The starting design is a 67-residue minibinder that lays two helices across the antirestriction protein ArdA, from bacteria.

Target sequence: MPRSLKDDVISTAESFAANFADRGNFDFSVESLRPLDDLLDEISDFVTDDEHLDSVCSMAGCYIFEVARRNYGGEYYWAAEKEQPVLITGEPAFSISIFAFDKVRGRLANGSEDDIPFYFEGYVQAVEEGKKTGYNATIV

Starting binder: MTFMEFYFEIFPKIIELWKEEIEEYEKEKPKNSSERIERQLKLVKRFLQMYKEMYEEYLEEIEKEKQ

The predicted pose of the binder on its target:
Amino acid sequence: MPRSLKDDVISTAESFAANFADRGNFDFSVESLRPLDDLLDEISDFVTDDEHLDSVCSMAGCYIFEVARRNYGGEYYWAAEKEQPVLITGEPAFSISIFAFDKVRGRLANGSEDDIPFYFEGYVQAVEEGKKTGYNATIV
Amino acid sequence: MTFMEFYFEIFPKIIELWKEEIEEYEKEKPKNSSERIERQLKLVKRFLQMYKEMYEEYLEEIEKEKQ
Repeated sequence: MPRSLKDDVISTAESFAANFADRGNFDFSVESLRPLDDLLDEISDFVTDDEHLDSVCSMAGCYIFEVARRNYGGEYYWAAEKEQPVLITGEPAFSISIFAFDKVRGRLANGSEDDIPFYFEGYVQAVEEGKKTGYNATIV
Repeated sequence: MTFMEFYFEIFPKIIELWKEEIEEYEKEKPKNSSERIERQLKLVKRFLQMYKEMYEEYLEEIEKEKQ
């Protein structure tokens, strides 16, 4: 049977966690986003071209996606216009969207200003507001 | 559609790009054995390993679908 988008995101995230186990406890907890951010900071020293950048974005992005999905739920969709997945949490009652590949790209380009744990706190706050009020947002 | 399908045609190119990066670090390592260079080489090797594993899994899936 062909793999779904969800299967690919899960498989990539699990491969990342296994291959980088010596750099952090990548157990898909929210807390594991700190060692992820530390790793991205180190990678930013040598990622200089679009193809290497895209490869890091997809691998680390899938990990962030699975941290979000496993802890807060949601469904994956393919965003053709951005050529990447989107995770949408809260449907049908509310809709909080994240583009984790874009967030890794921003972290690598901009440095600690785009701190992944800080970004993720924004996502969590939006999800909690959605539960209370039906709030909808794309977390950028 | 999946991003693995999107990347299928360029996986061999990505694998080659990471292999070339390893070769450059290996040339530099004997001349400049800093802790920083060692850490970067390990990271590059990990990315190569990941892409090889993902590509091999994808090729196996294609073979299963032919059966």

The binder's first helix runs from target Asp8 and Trp78 to His52. Its second sets Leu43, Phe47 and Met50 against a hydrophobic patch around target Phe16, Phe20 and Met59, with salt bridges at the edges.

All structures and binding outcomes here are computed predictions, not measurements. Each variant edits the best binder so far, called the parent sequence.

## Variant 1

Problem: Is predicted binding weaker or stronger with Leu43 to Phe, Arg46 to Met and Met54 to Asn?

Solution: Weaker, and no reliable pose emerges. In the parent sequence, Leu43 fits against target Phe20 and Leu39, Arg46 pairs with target Asp22, and Met54 touches target Thr12. Crowding, lost charge or lost packing could each contribute.

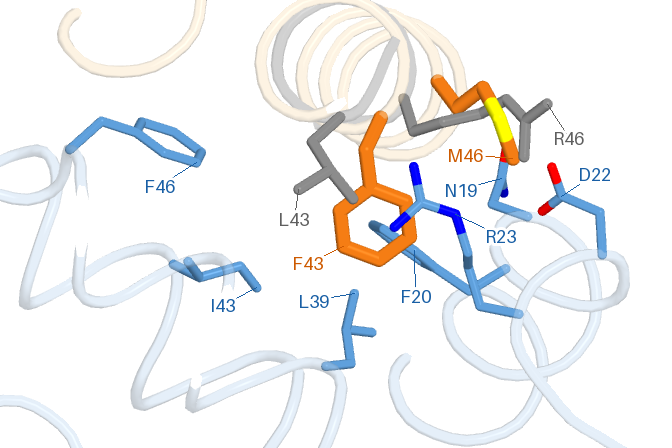
Leu43 to Phe and Arg46 to Met, overlaid on the earlier pose near target Phe20, Asp22 and Leu39, with old side chains gray, new ones orange and target residues blue. Throughout, dashed lines are the polar contacts of just the one model drawn; the description keeps to bonds found in a majority of the models.

## Variant 2

Problem: Do Phe3 to Leu, Tyr25 to Lys and Glu61 to Phe belong under stronger binder, weaker binder or no change?

Solution: A much stronger binder, by prediction. Leu3 trades target Thr12, Cys62 and Trp78 for Leu5 and Pro85, and its backbone hydrogen-bonds to Asp8. Lys25 rests on target Phe46, which tyrosine only grazed. Phe61 gives up a salt bridge to target Arg3 but covers Met1 through Arg3. Broader packing may explain the gain, and all three edits carry forward.

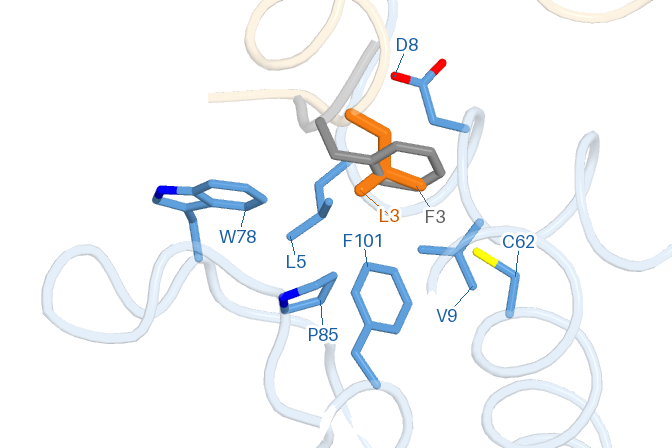
Phe3 to Leu among target Leu5, Asp8, Trp78 and Phe101.

## Variant 3

Problem: Do Leu3 to Phe, Arg46 to Asn and Glu57 to Pro cost us any binding?

Solution: Yes, a large predicted loss, with no dependable pose. The edits remove binder side chains that paired with target Asp22 and Arg3, and proline probably disrupts the second helix. Phenylalanine at position 3 was accommodated in the starting design, making it a less likely culprit.

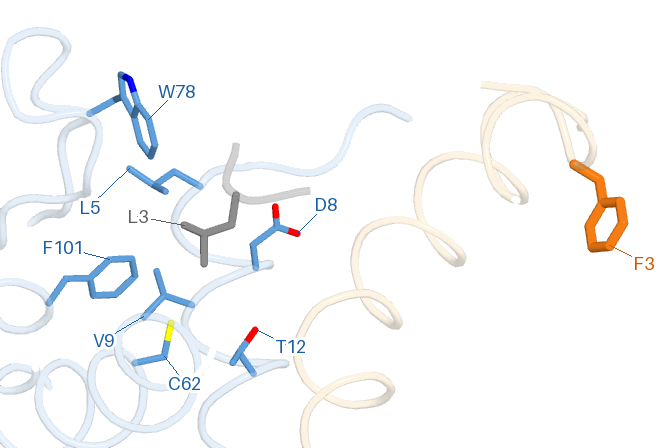
Leu3 to Phe, overlaid on the earlier pose near target Asp8, Trp78 and Phe101.

## Variant 4

Problem: Imagine changing only Met50 to Thr. How would affinity compare?

Solution: Predicted affinity is lower. Methionine spans target Thr12, Ser15, Phe16, Asn19 and Met59. The shorter threonine hydrogen-bonds to Asn19 but loses Thr12 and Phe16, apparently a poor trade in this setting.

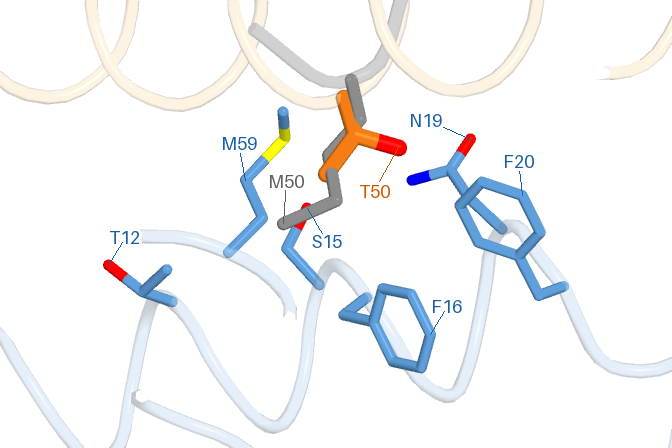
Met50 to Thr beside target Thr12, Phe16, Asn19 and Met59.

## Variant 5

Problem: Is binding lower or higher after Glu21 to His?

Solution: Higher in the model, so His21 is kept. Both side chains touch target Phe46 and His52, so the contacts alone don't explain it. Shedding a negative charge near an acidic target may help.

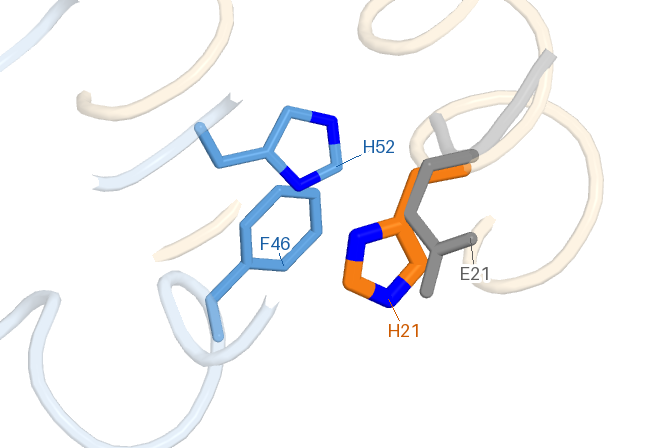
Glu21 to His beside target Phe46 and His52.

## Variant 6

Problem: True or false: Leu17 to Ile, Met50 to Thr and Glu53 to Asn change binding very little.

Solution: False; predicted binding deteriorates sharply. Ile17 stays against target Glu51 and His52 but loses a backbone hydrogen bond. Thr50 bonds to target Asn19 while packing only on Met59, and Asn53 seems too short to keep glutamate's bond to Asn19.

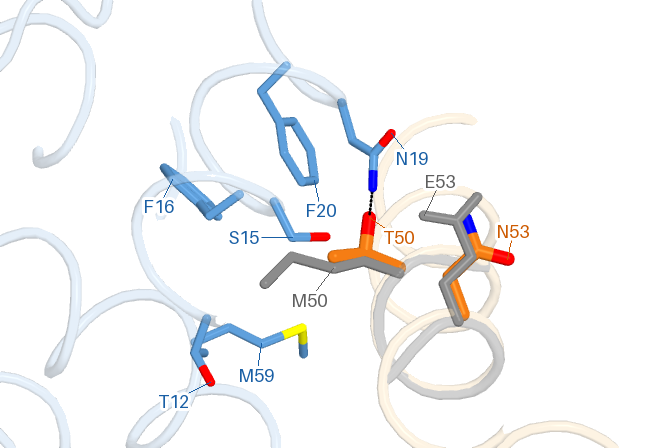
Met50 to Thr and Glu53 to Asn near target Phe16, Asn19 and Met59.

## Variant 7

Problem: Weaker or stronger with Ile14 to Met, Met50 to Thr and Glu53 to Asn?

Solution: Much weaker, the model predicts. Met14 touches target Glu51 as isoleucine did. Thr50 again misses target Thr12 and Phe16, and Asn53 hardly reaches Asn19. The repeat suggests that shortening both neighbors is costly.

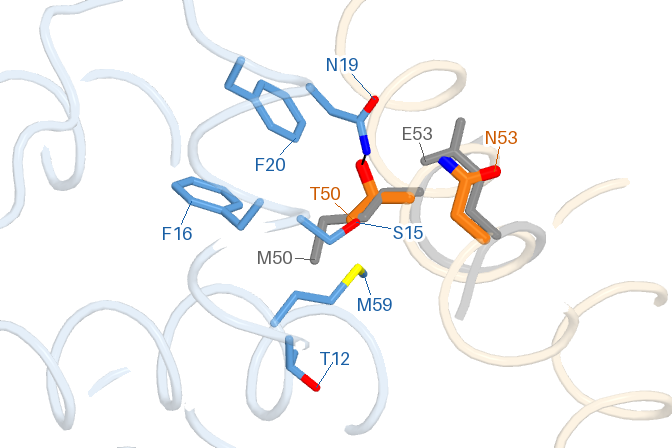
Met50 to Thr and Glu53 to Asn facing target Thr12, Ser15 and Asn19.

## Variant 8

Problem: Where do Lys13 to His, Met50 to Thr and Lys64 to Ala fall: stronger, weaker or unchanged?

Solution: Predicted weaker. His13 loses lysine's salt bridge to target Glu51, and Thr50 again swaps packing for a hydrogen bond. Binder position 64 makes no lasting contact either way.

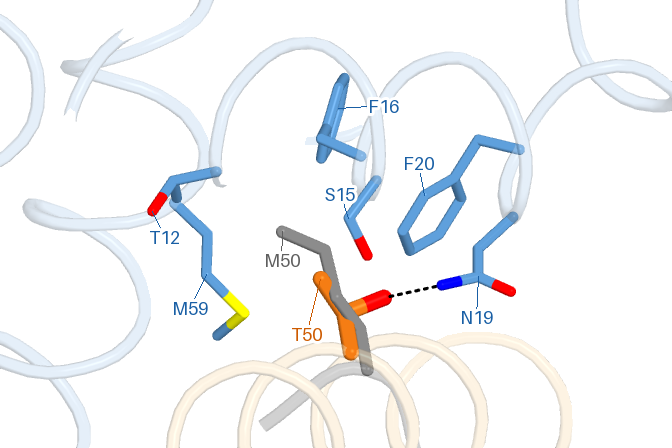
Met50 to Thr near target Ser15, Asn19 and Met59.

## Variant 9

Problem: Is there a binding cost to Leu17 to Met, Arg36 to Lys and Arg46 to Ala?

Solution: Yes, a heavy predicted one. Met17 keeps its neighbors, but Lys36 drops the salt bridge to target Asp45. Ala46 still touches target Phe20 while losing Asn19 and Asp22. Binder Lys42 picks up Asp22, seemingly without replacing what the arginines supplied.

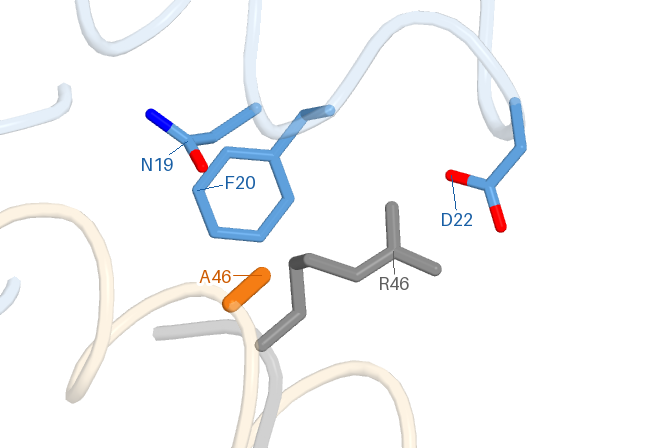
Arg46 to Ala beside target Asn19, Phe20 and Asp22.

## Variant 10

Problem: Picture the parent sequence with Met50 to Leu, Phe61 to Leu and Glu65 to Phe. How does affinity compare?

Solution: Computed affinity is far lower. Leu50 loses target Thr12, and Leu61 retains only target Arg3. Phe65 now touches target Met1, but binder Glu53 loses its bond to Asn19. Thinner coverage probably outweighs the addition.

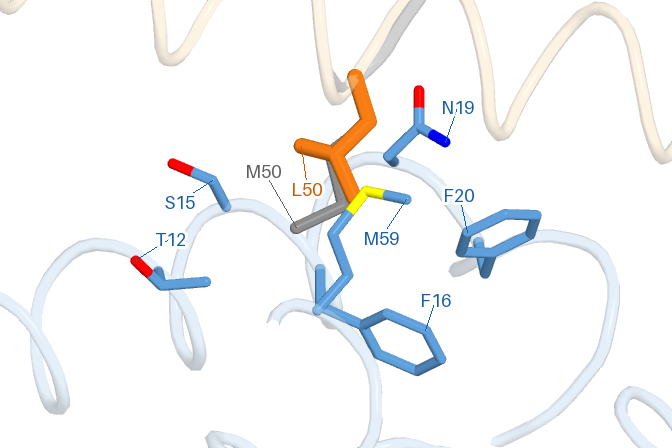
Met50 to Leu among target Thr12, Phe16 and Met59.

## Variant 11

Problem: Do Tyr7 to Phe, Glu53 to Ala and Glu57 to Met lower or raise binding?

Solution: They lower predicted binding greatly, leaving the pose uncertain. In the parent sequence, Tyr7 touches target Ser58, Glu53 bonds to Asn19, and Glu57 to Arg3 and Ser11. Stripping these polar groups plausibly unsettles the interface.

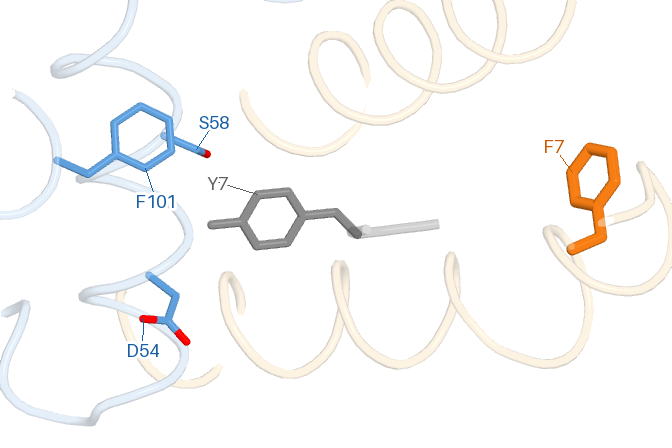
Tyr7 to Phe, overlaid on the earlier pose near target Asp54, Ser58 and Phe101.

## Variant 12

Problem: True or false: Trp18 to Gln makes little difference to binding.

Solution: False; modelled binding falls steeply, and no trustworthy pose remains. Tryptophan lies against target Phe46, His52 and Val56 and hydrogen-bonds to Ser55. Glutamine can also hydrogen-bond, so the broad ring is probably what matters.

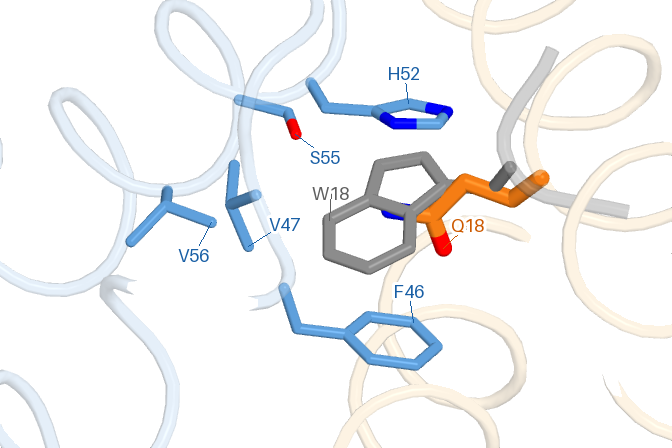
Trp18 to Gln beside target Phe46, His52, Ser55 and Val56.

## Variant 13

Problem: Is the binder weaker or stronger with Leu43 to His, Glu57 to Arg and Phe61 to His?

Solution: Far weaker, by prediction. His43 loses target Phe20 and brings polarity to a greasy patch. Arg57 forfeits the salt bridge to target Arg3, whose charge it now shares, and His61 loses target Met1.

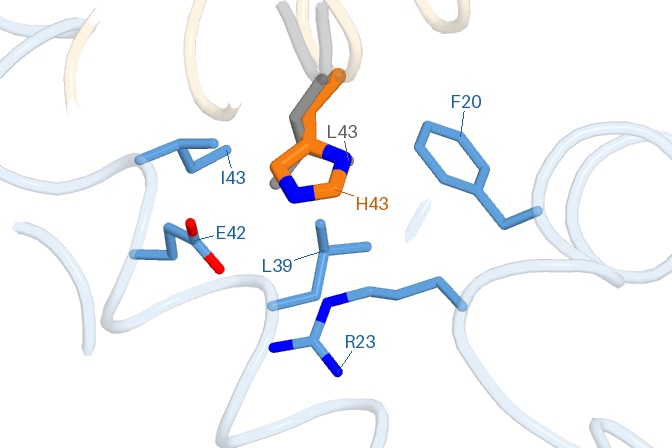
Leu43 to His among target Phe20, Leu39 and Ile43.

## Variant 14

Problem: How would you sort Tyr7 to Phe, Arg36 to Glu and Gln40 to Arg: stronger, weaker or unchanged?

Solution: Predicted much weaker, without a settled pose. Arg36 paired with target Asp45, which glutamate would likely repel. Gln40 hydrogen-bonded to target Asp45 and the Glu42 backbone, an arrangement arginine may not fit. The effect of losing Tyr7's hydroxyl near target Ser58 can't be separated.

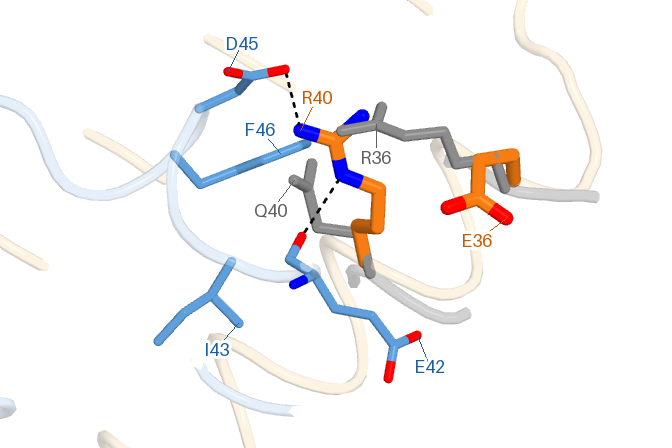
Gln40 to Arg and Arg36 to Glu near target Glu42, Asp45 and Phe46.

## Variant 15

Problem: Do Met4 to Tyr, His21 to Met and Met50 to Thr cost any binding?

Solution: No, predicted binding improves, and all three are kept. Tyr4 retains target Asp8, adds Arg3 and hydrogen-bonds to Thr12. Met21 adds target Val47 to Phe46 and His52. Thr50 bonds to target Asn19 and this time keeps Phe16. Since threonine alone hurt, the other edits may be compensating, though neither is tested separately.

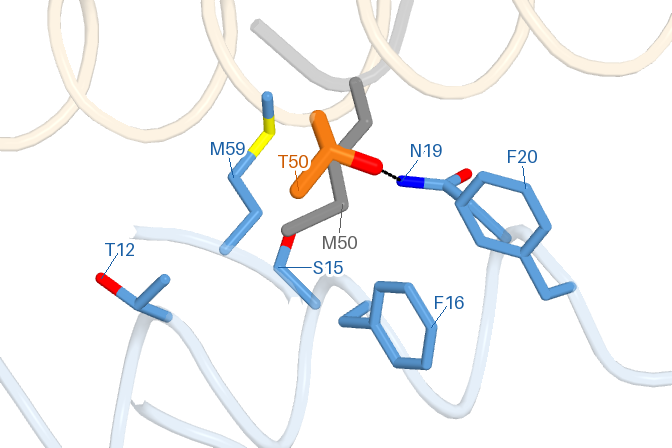
Met50 to Thr against target Ser15, Phe16, Asn19 and Met59.

## Variant 16

Problem: Suppose the only edit is Phe47 to Gln. How does affinity compare?

Solution: Expected affinity is much lower. Phenylalanine nests among target Phe16, Phe20, Leu39, Ile43, Val56 and Met59, while glutamine reaches only Met59. The smaller, polar side chain likely leaves this hydrophobic pocket underfilled.

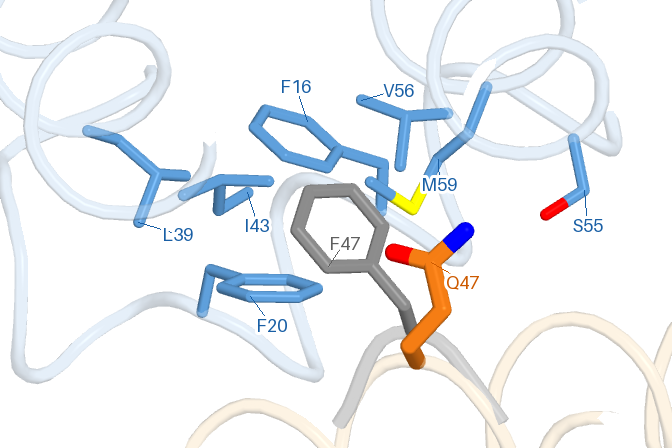
Phe47 to Gln among target Phe16, Phe20, Ile43, Val56 and Met59.

## What the target wants

Variant 15 is the overall best, with a confidently modelled interface and far stronger predicted binding than the start. Its changed positions are Leu3, Tyr4, Met21, Lys25, Thr50 and Phe61.

Final binder: MTLYEFYFEIFPKIIELWKEMIEEKEKEKPKNSSERIERQLKLVKRFLQTYKEMYEEYLEFIEKEKQ

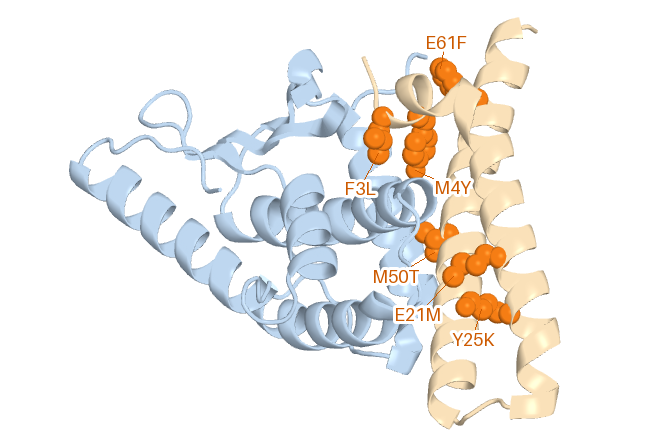
The final complex, with the target pale blue, the binder pale orange and side chains that differ from the start as orange spheres.

The predictions most clearly favor large aromatic anchors on the binder: Phe47 in the hydrophobic pocket and Trp18 beside target His52 and Val56. Position 21 does better with histidine than glutamate, and the best design has methionine there. Position 50 prefers methionine to threonine, although threonine is tolerated alongside Tyr4 and Met21.

Evidence from combined edits also favors hydrophobic binder residues at Leu3, Leu43 and Phe61, with Tyr4 hydrogen-bonding to target Thr12. Around these, the model prefers long, complementary polar side chains: binder Arg36 for target Asp45, Arg46 for Asp22, Glu53 for Asn19 and Glu57 for Arg3. It disfavors polar replacements for the anchors, shortening or reversing those charged side chains, and proline within the second helix.